The starting design was a 73-residue minibinder, two helices joined by a loop, set against an SMI1/KNR4 family protein from Yinghuangia.

Target: MKPRLWEVLDLPVREPAPTDWAQVEASLGTALPEDYKQVVSRYRGLVVGGFIRVLHPHGRRQGMDIVVEDESNRAWIEFLHEEAEFGEYEPPPYAAFPQPGGILRWGVTIDGDYCHWVTNPHGPDTWHVVVSEHKGDQWTEFPGGFEDFLSAFFLDRSRVTCFRPDWPATDSTSCFRE

Starting design: MSEEEKVKEEYRKFRKALKRIIKIIPHEKRKVLFSPDYDDEIIEILNIMESAVYAIAKKMRKRYKKVMKKLKK

Modelled complex:
Amino acid sequence: MKPRLWEVLDLPVREPAPTDWAQVEASLGTALPEDYKQVVSRYRGLVVGGFIRVLHPHGRRQGMDIVVEDESNRAWIEFLHEEAEFGEYEPPPYAAFPQPGGILRWGVTIDGDYCHWVTNPHGPDTWHVVVSEHKGDQWTEFPGGFEDFLSAFFLDRSRVTCFRPDWPATDSTSCFRE
Amino acid sequence: MSEEEKVKEEYRKFRKALKRIIKIIPHEKRKVLFSPDYDDEIIEILNIMESAVYAIAKKMRKRYKKVMKKLKK
């Protein structure tokens, strides 16, 4: 059995806090991956390795609300497709969620990279990760889900090549707020 | 230059300016989000600004499409 993300990050074992997932999923218009829900119900405000901030429900005042960020992401992706109509840029290779294959944002890095799932109708536990890099129009797919990606980022950067190479730093730790 | 071309060029300039603003807001949010002095009020203001900028972008796109449709007739 692969270790859980909180074991990889050396976080204290916690029980999940009550979360109205039915309300959150209704607001997004989709079910969410089970591994994601298990992590954020235990660790709100999670920052992995001091580098990746994980979005969670009801984090509006903390700037980490997955529903608020989805509204922004949908608008941004839609805006980029409109920009392509003028022939100045290549369109992003992803649709705006909730279109099939659309991306749903779940994280942000200190450098401004965004972490997403590539959604599909077969179920949220099948979604893989894609990263939109902060410096441009580059999109890097990762052949795995939420927990696999974050574990790989922390343990084996050879599997996660889209971020600056000096991270995690020697003294990098993970933290959460509740 | 035709009226269609003038309208297109003005809209293109507007979208360029808007894109720069859209990129600034998340950059400012990250400064706050990763600061030891995290300030929820600043984040809230930036979220509101981001929402307003996208609302303006949508309204201007609708107006542009309407104008272009009339000009092509």

Both binder helices lay against a helical stretch of the target that displayed the aromatic residues W76, F79 and F86 among several glutamates. Near the binder's turn, its L33 and F34 met the target around R53, while its Y38 and D40 reached the target loop carrying R61 and Q62. All structures and binding outcomes described here came from computation, and none was measured. Each trial was made on the best design so far, the incumbent, and compared with it.

## Trial 1: L18F

L18F, in helix 1, left predicted binding about the same and was not kept. The leucine had only grazed target F79. Phenylalanine packed against that ring, but binder I22 lost its own contact with it, so one contact may simply have replaced another.

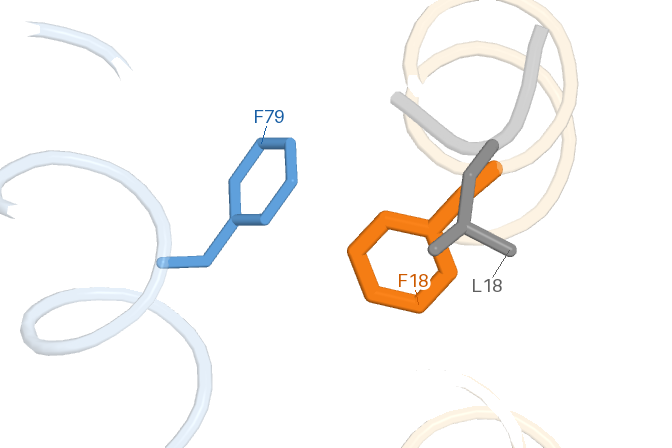
L18F beside target F79, with the old side chain in gray, the new one in orange and the target in blue. In every panel, a dashed line is a polar contact in that particular model; some don't hold up in repeat predictions, and the text doesn't count them.

## Trial 2: R15I and R30H

These two helix 1 mutations gave a predicted loss and were discarded. Isoleucine 15 packed on target F79 and E83, but gave up the arginine's salt bridge to E83 and its contact with F86. Histidine 30 traded packing on target V108, D111 and G112 for a hydrogen bond to the T109 backbone. Either exchange could have been responsible.

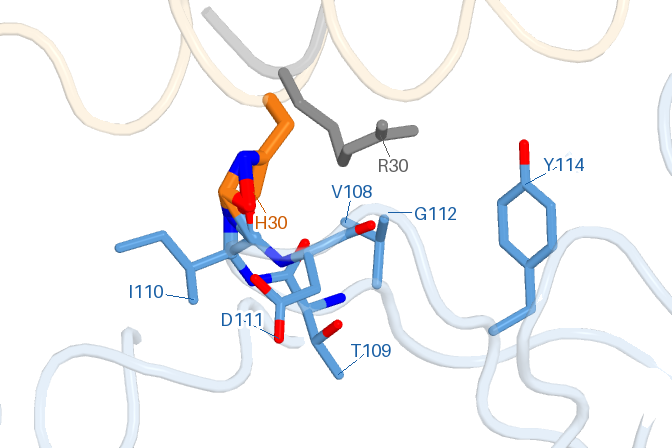
R30H with target V108, T109, I110, D111, G112 and Y114.

## Trial 3: K8F

K8F brought a predicted gain and became the incumbent. The lysine, early in helix 1, had scarcely reached target F86, whereas phenylalanine packed against it. Although binder R15 lost its contact with F86, covering that ring with another aromatic probably buried more nonpolar surface than a flexible, charged side chain could.

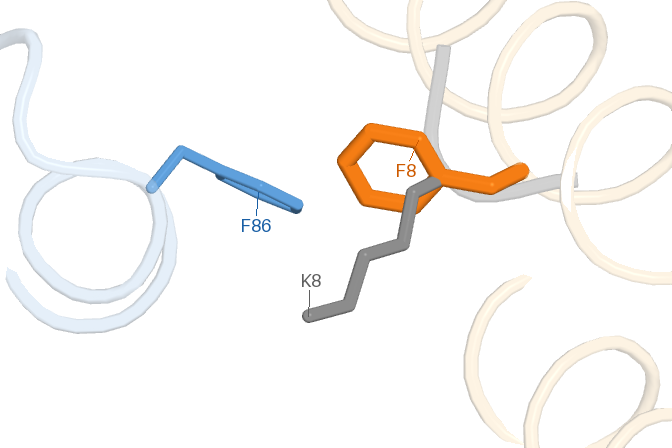
K8F beside target F86.

## Trial 4: P26Q and Y54L

A further predicted gain came from P26Q with Y54L, and both were carried forward. In helix 1, the proline had only brushed target Y114, while glutamine packed on W76. In helix 2, leucine preserved the tyrosine's contacts with target A75 and W76 and added F79. Better coverage of the aromatics may have helped, as might removing a proline from a helix, but the mutations were not separated.

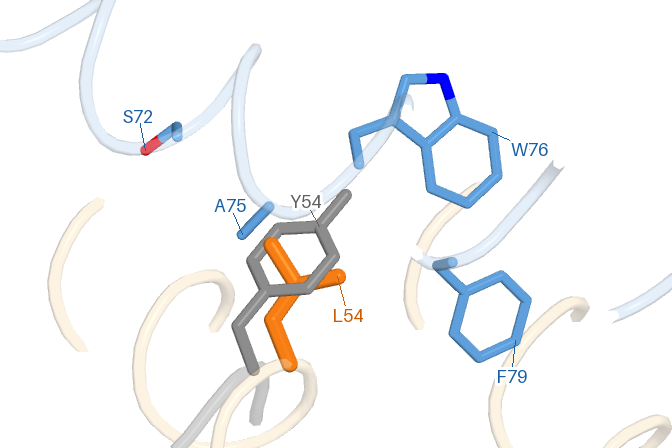
Y54L with target S72, A75, W76 and F79.

## Trial 5: R15F, K23L, K58H and R61F

Together, these four mutations produced a predicted gain and formed the new incumbent. In helix 1, phenylalanine 15 kept the arginine's packing on target F79, E83 and F86 without its salt bridges. Leucine 23 retained the lysine's contact with target W76 and added H134 and K135.

In helix 2, histidine 58 replaced a salt bridge to target E78 with hydrogen bonds to E78 and E82. Phenylalanine 61 gave up salt bridges to target E82 and E85 and packed on both, as well as on F86. Exposed ion pairs compete with water, so burying nonpolar surface was plausibly worth more, though no single mutation could be credited.

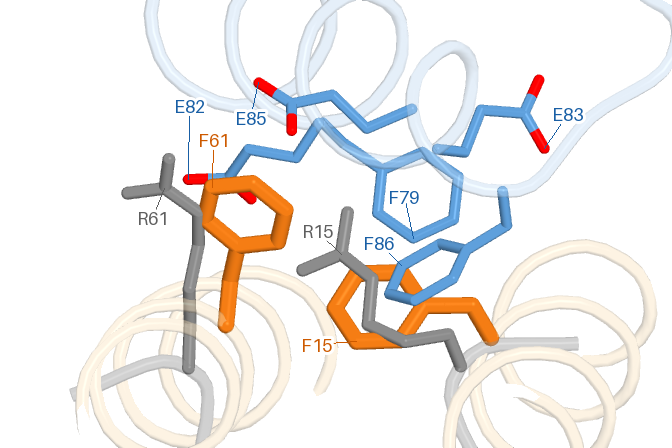
R15F and R61F with target F79, E82, E83, E85 and F86.

## Trial 6: R12K, K19R, R30T and L33I

This helix 1 set made little predicted difference, and the incumbent stood. Lysine 12 added a salt bridge to target E88. Arginine 19 kept the lysine's bonds to target E83 and the K135 backbone, while exchanging W76 packing for Y89. Threonine 30 lost a hydrogen bond to the target's I110 backbone but packed on I110 and G112. Isoleucine 33 preserved the main-chain hydrogen bond to target R53.

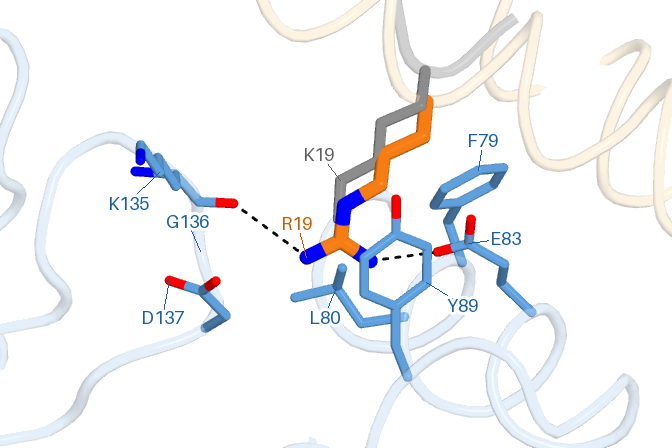
K19R with target F79, E83, Y89 and K135.

## Trial 7: F14Y and K19R

Neither a predicted gain nor a loss followed from F14Y with K19R, and both were dropped. Position 14 in helix 1 made no lasting target contact with either ring. Arginine 19 again reproduced the lysine's bonds to target E83 and K135, suggesting that either long, positive side chain could serve.

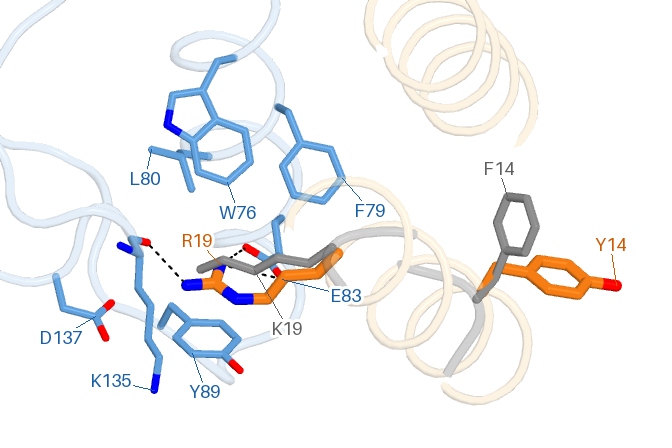
K19R and F14Y, with target W76, F79, E83, Y89 and K135.

## Trial 8: R12I and Y64V

R12I in helix 1 and Y64V in helix 2 led to a predicted loss and were rejected. Both positions still touched target F86, but binder F15 lost target F79 and E83, and binder L18 lost F79. The shorter, beta-branched side chains, which suit helices less well, may have altered how the binder sat around F86.

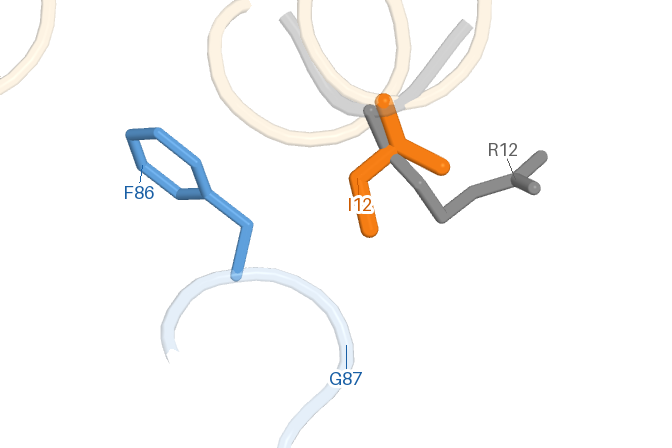
R12I with target F86 and G87.

## Trial 9: R12K, K19R, Q26R and E44K

Predicted binding held level with these four mutations, so none was retained. Positions 12 and 19 behaved as in trial 6. Arginine 26 packed on target W76 and Y114, which the glutamine now only grazed, but approached the like-charged target R105. Lysine 44 in helix 2 gained a contact with target Q62, while binder L23 lost target W76 and H134. These effects may have cancelled.

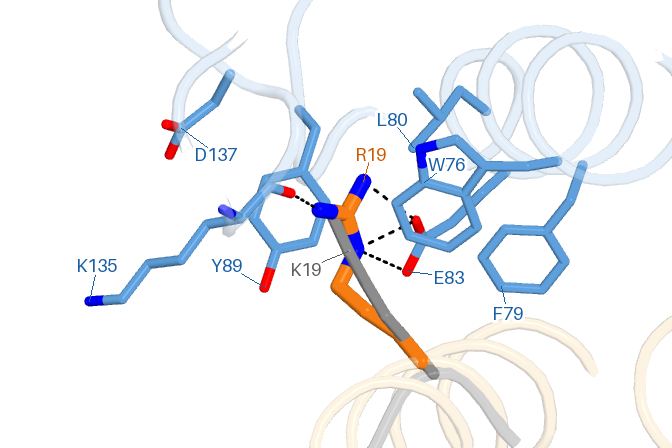
K19R with target W76, F79, E83, Y89 and K135.

## Trial 10: K16R

K16R was neutral in the prediction and was set aside. In helix 1, arginine formed a salt bridge to target E88 where lysine had made no steady contact. An ion pair at the edge of the site apparently added little.

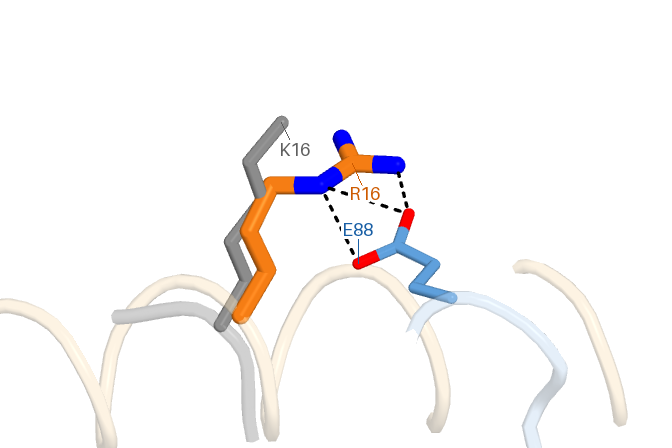
K16R beside target E88.

## Trial 11: I43V

With I43V, predicted binding was essentially unchanged, and the incumbent remained. This helix 2 isoleucine no longer had a consistent target contact, and valine only skimmed target R61 and G63. There was little interaction to lose.

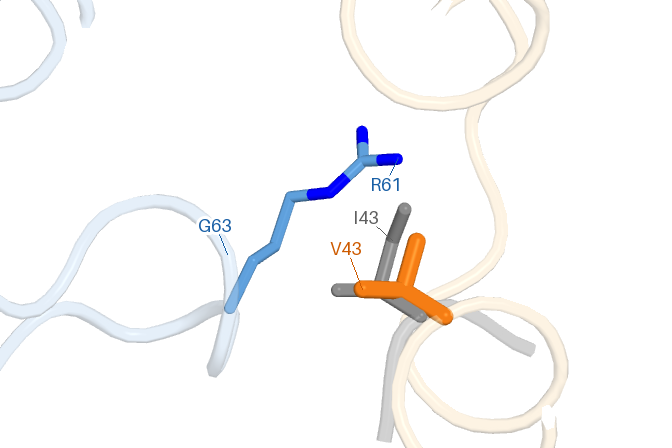
I43V near target R61 and G63.

## Trial 12: L23I

L23I had no appreciable predicted effect and was not adopted. The leucine in helix 1 had touched target W76, H134 and K135, whereas isoleucine reached only K135. The two missing contacts therefore seemed dispensable here.

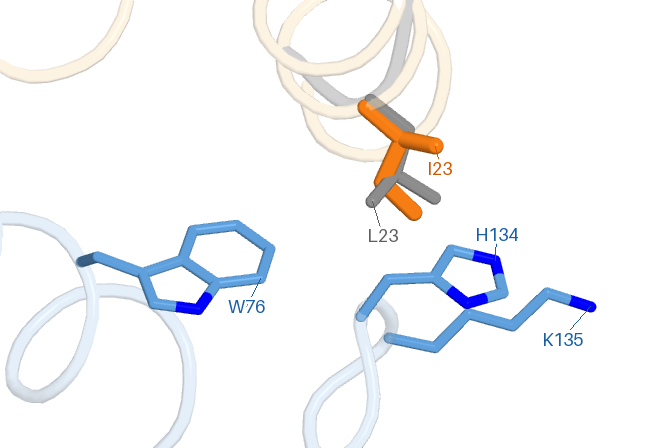
L23I with target W76, H134 and K135.

## Trial 13: I22D, F34R, D40G and A57M

This combination caused a large predicted loss and was discarded. Aspartate 22 placed a charge against target W76 and lost the isoleucine's contact with F79. Phenylalanine 34 had packed among target F51, R53, T109 and I110, but arginine hardly touched R53 and I110. In helix 2, glycine 40 gave up the salt bridge to target R61, while methionine 57 added W76 to the alanine's F79 contact.

The whole binder shifted, and its R12 and F15 lost target F86. Charging two hydrophobic contact positions was a likely cause, although the four effects could not be disentangled.

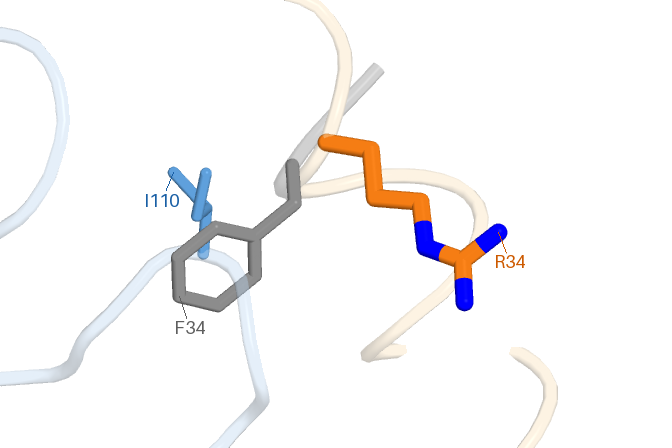
F34R near target I110, with the old binder laid onto the new pose.

## Trial 14: L33M

The prediction scarcely moved with L33M, so leucine stayed. At this position late in helix 1, packing switched from target G63 to R53, and the main-chain hydrogen bond to R53 persisted. That bond needs no particular side chain, which may explain why methionine was tolerated.

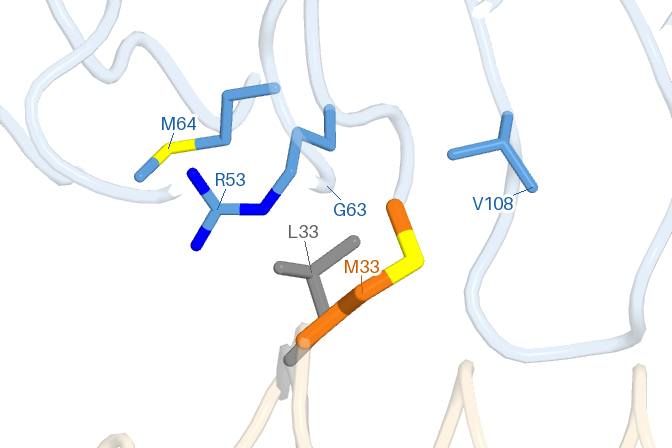
L33M with target R53, G63, M64 and V108.

## Trial 15: D40W

D40W left predicted binding much as it was and was not kept. Tryptophan, at the start of helix 2, still packed on target R61 but could not form the aspartate's salt bridge. Either that bridge mattered little or the large ring compensated for it.

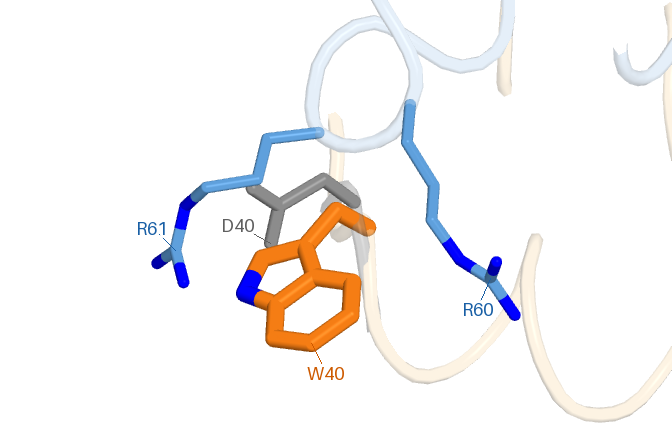
D40W with target R60 and R61.

## Trial 16: F15L, L23H, F34Y and L54F

These mutations resulted in a predicted loss, leaving the incumbent in place. Leucine 15 kept target F86 but lost F79 and E83, and histidine 23 retained only target W76. Tyrosine 34 hydrogen-bonded to the target's F51 backbone but stopped packing on F51 and R53. Phenylalanine 54 touched the same residues as leucine. Binder L18 also lost target F79, and binder K19 its bond to the target's K135 backbone. Thinner packing along helix 1 was a plausible explanation.

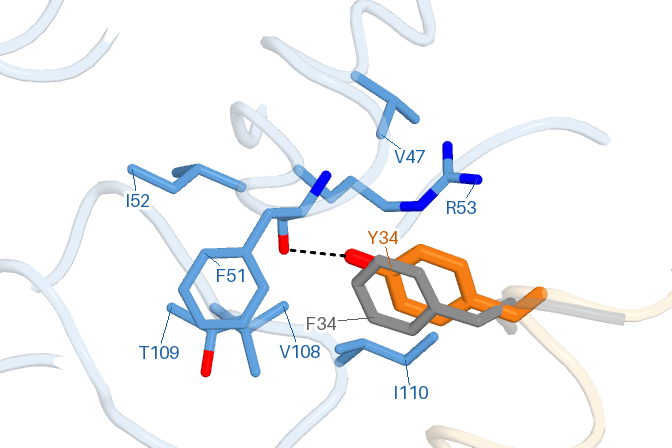
F34Y with target F51, R53, T109 and I110.

## The best design and what the target favored

The incumbent from trial 5 was the best overall, carrying K8F, R15F, K23L, P26Q, Y54L, K58H and R61F. It showed a large predicted gain over the start, with a confidently modelled interface.

Final design: MSEEEKVFEEYRKFFKALKRIILIIQHEKRKVLFSPDYDDEIIEILNIMESAVLAIAHKMFKRYKKVMKKLKK

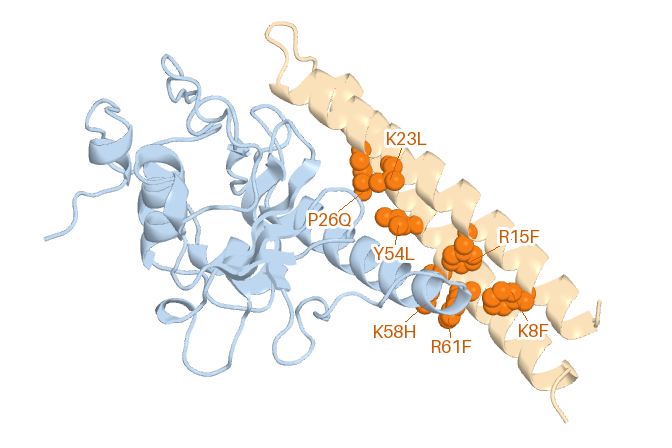
The whole final complex, with the target in pale blue, the binder in pale orange and side chains that differ from the start as orange spheres.

The predictions favored nonpolar coverage of the target's three helical aromatics. Target F86 was surrounded by binder F8, Y11, R12, F15, F61 and Y64, with the clearest evidence for an aromatic at position 8. Target W76 and F79 were covered by phenylalanine at binder position 15 and aliphatic side chains at 18, 22, 23, 54 and 57. Binder F34 supplied another hydrophobic contact among target F51, R53, T109 and I110.

Polar contacts framed this packing: lysine or arginine at binder position 19 for target E83 and K135, histidine at 58 for target E78 and E82, and a main-chain bond from position 33 to target R53. Extra salt bridges to target E88 brought no predicted gain.

The changes to avoid, all inferred from combined mutations, were charges at binder positions 22 and 34, short branched residues at 12 and 64 together, and smaller aliphatic residues at 15.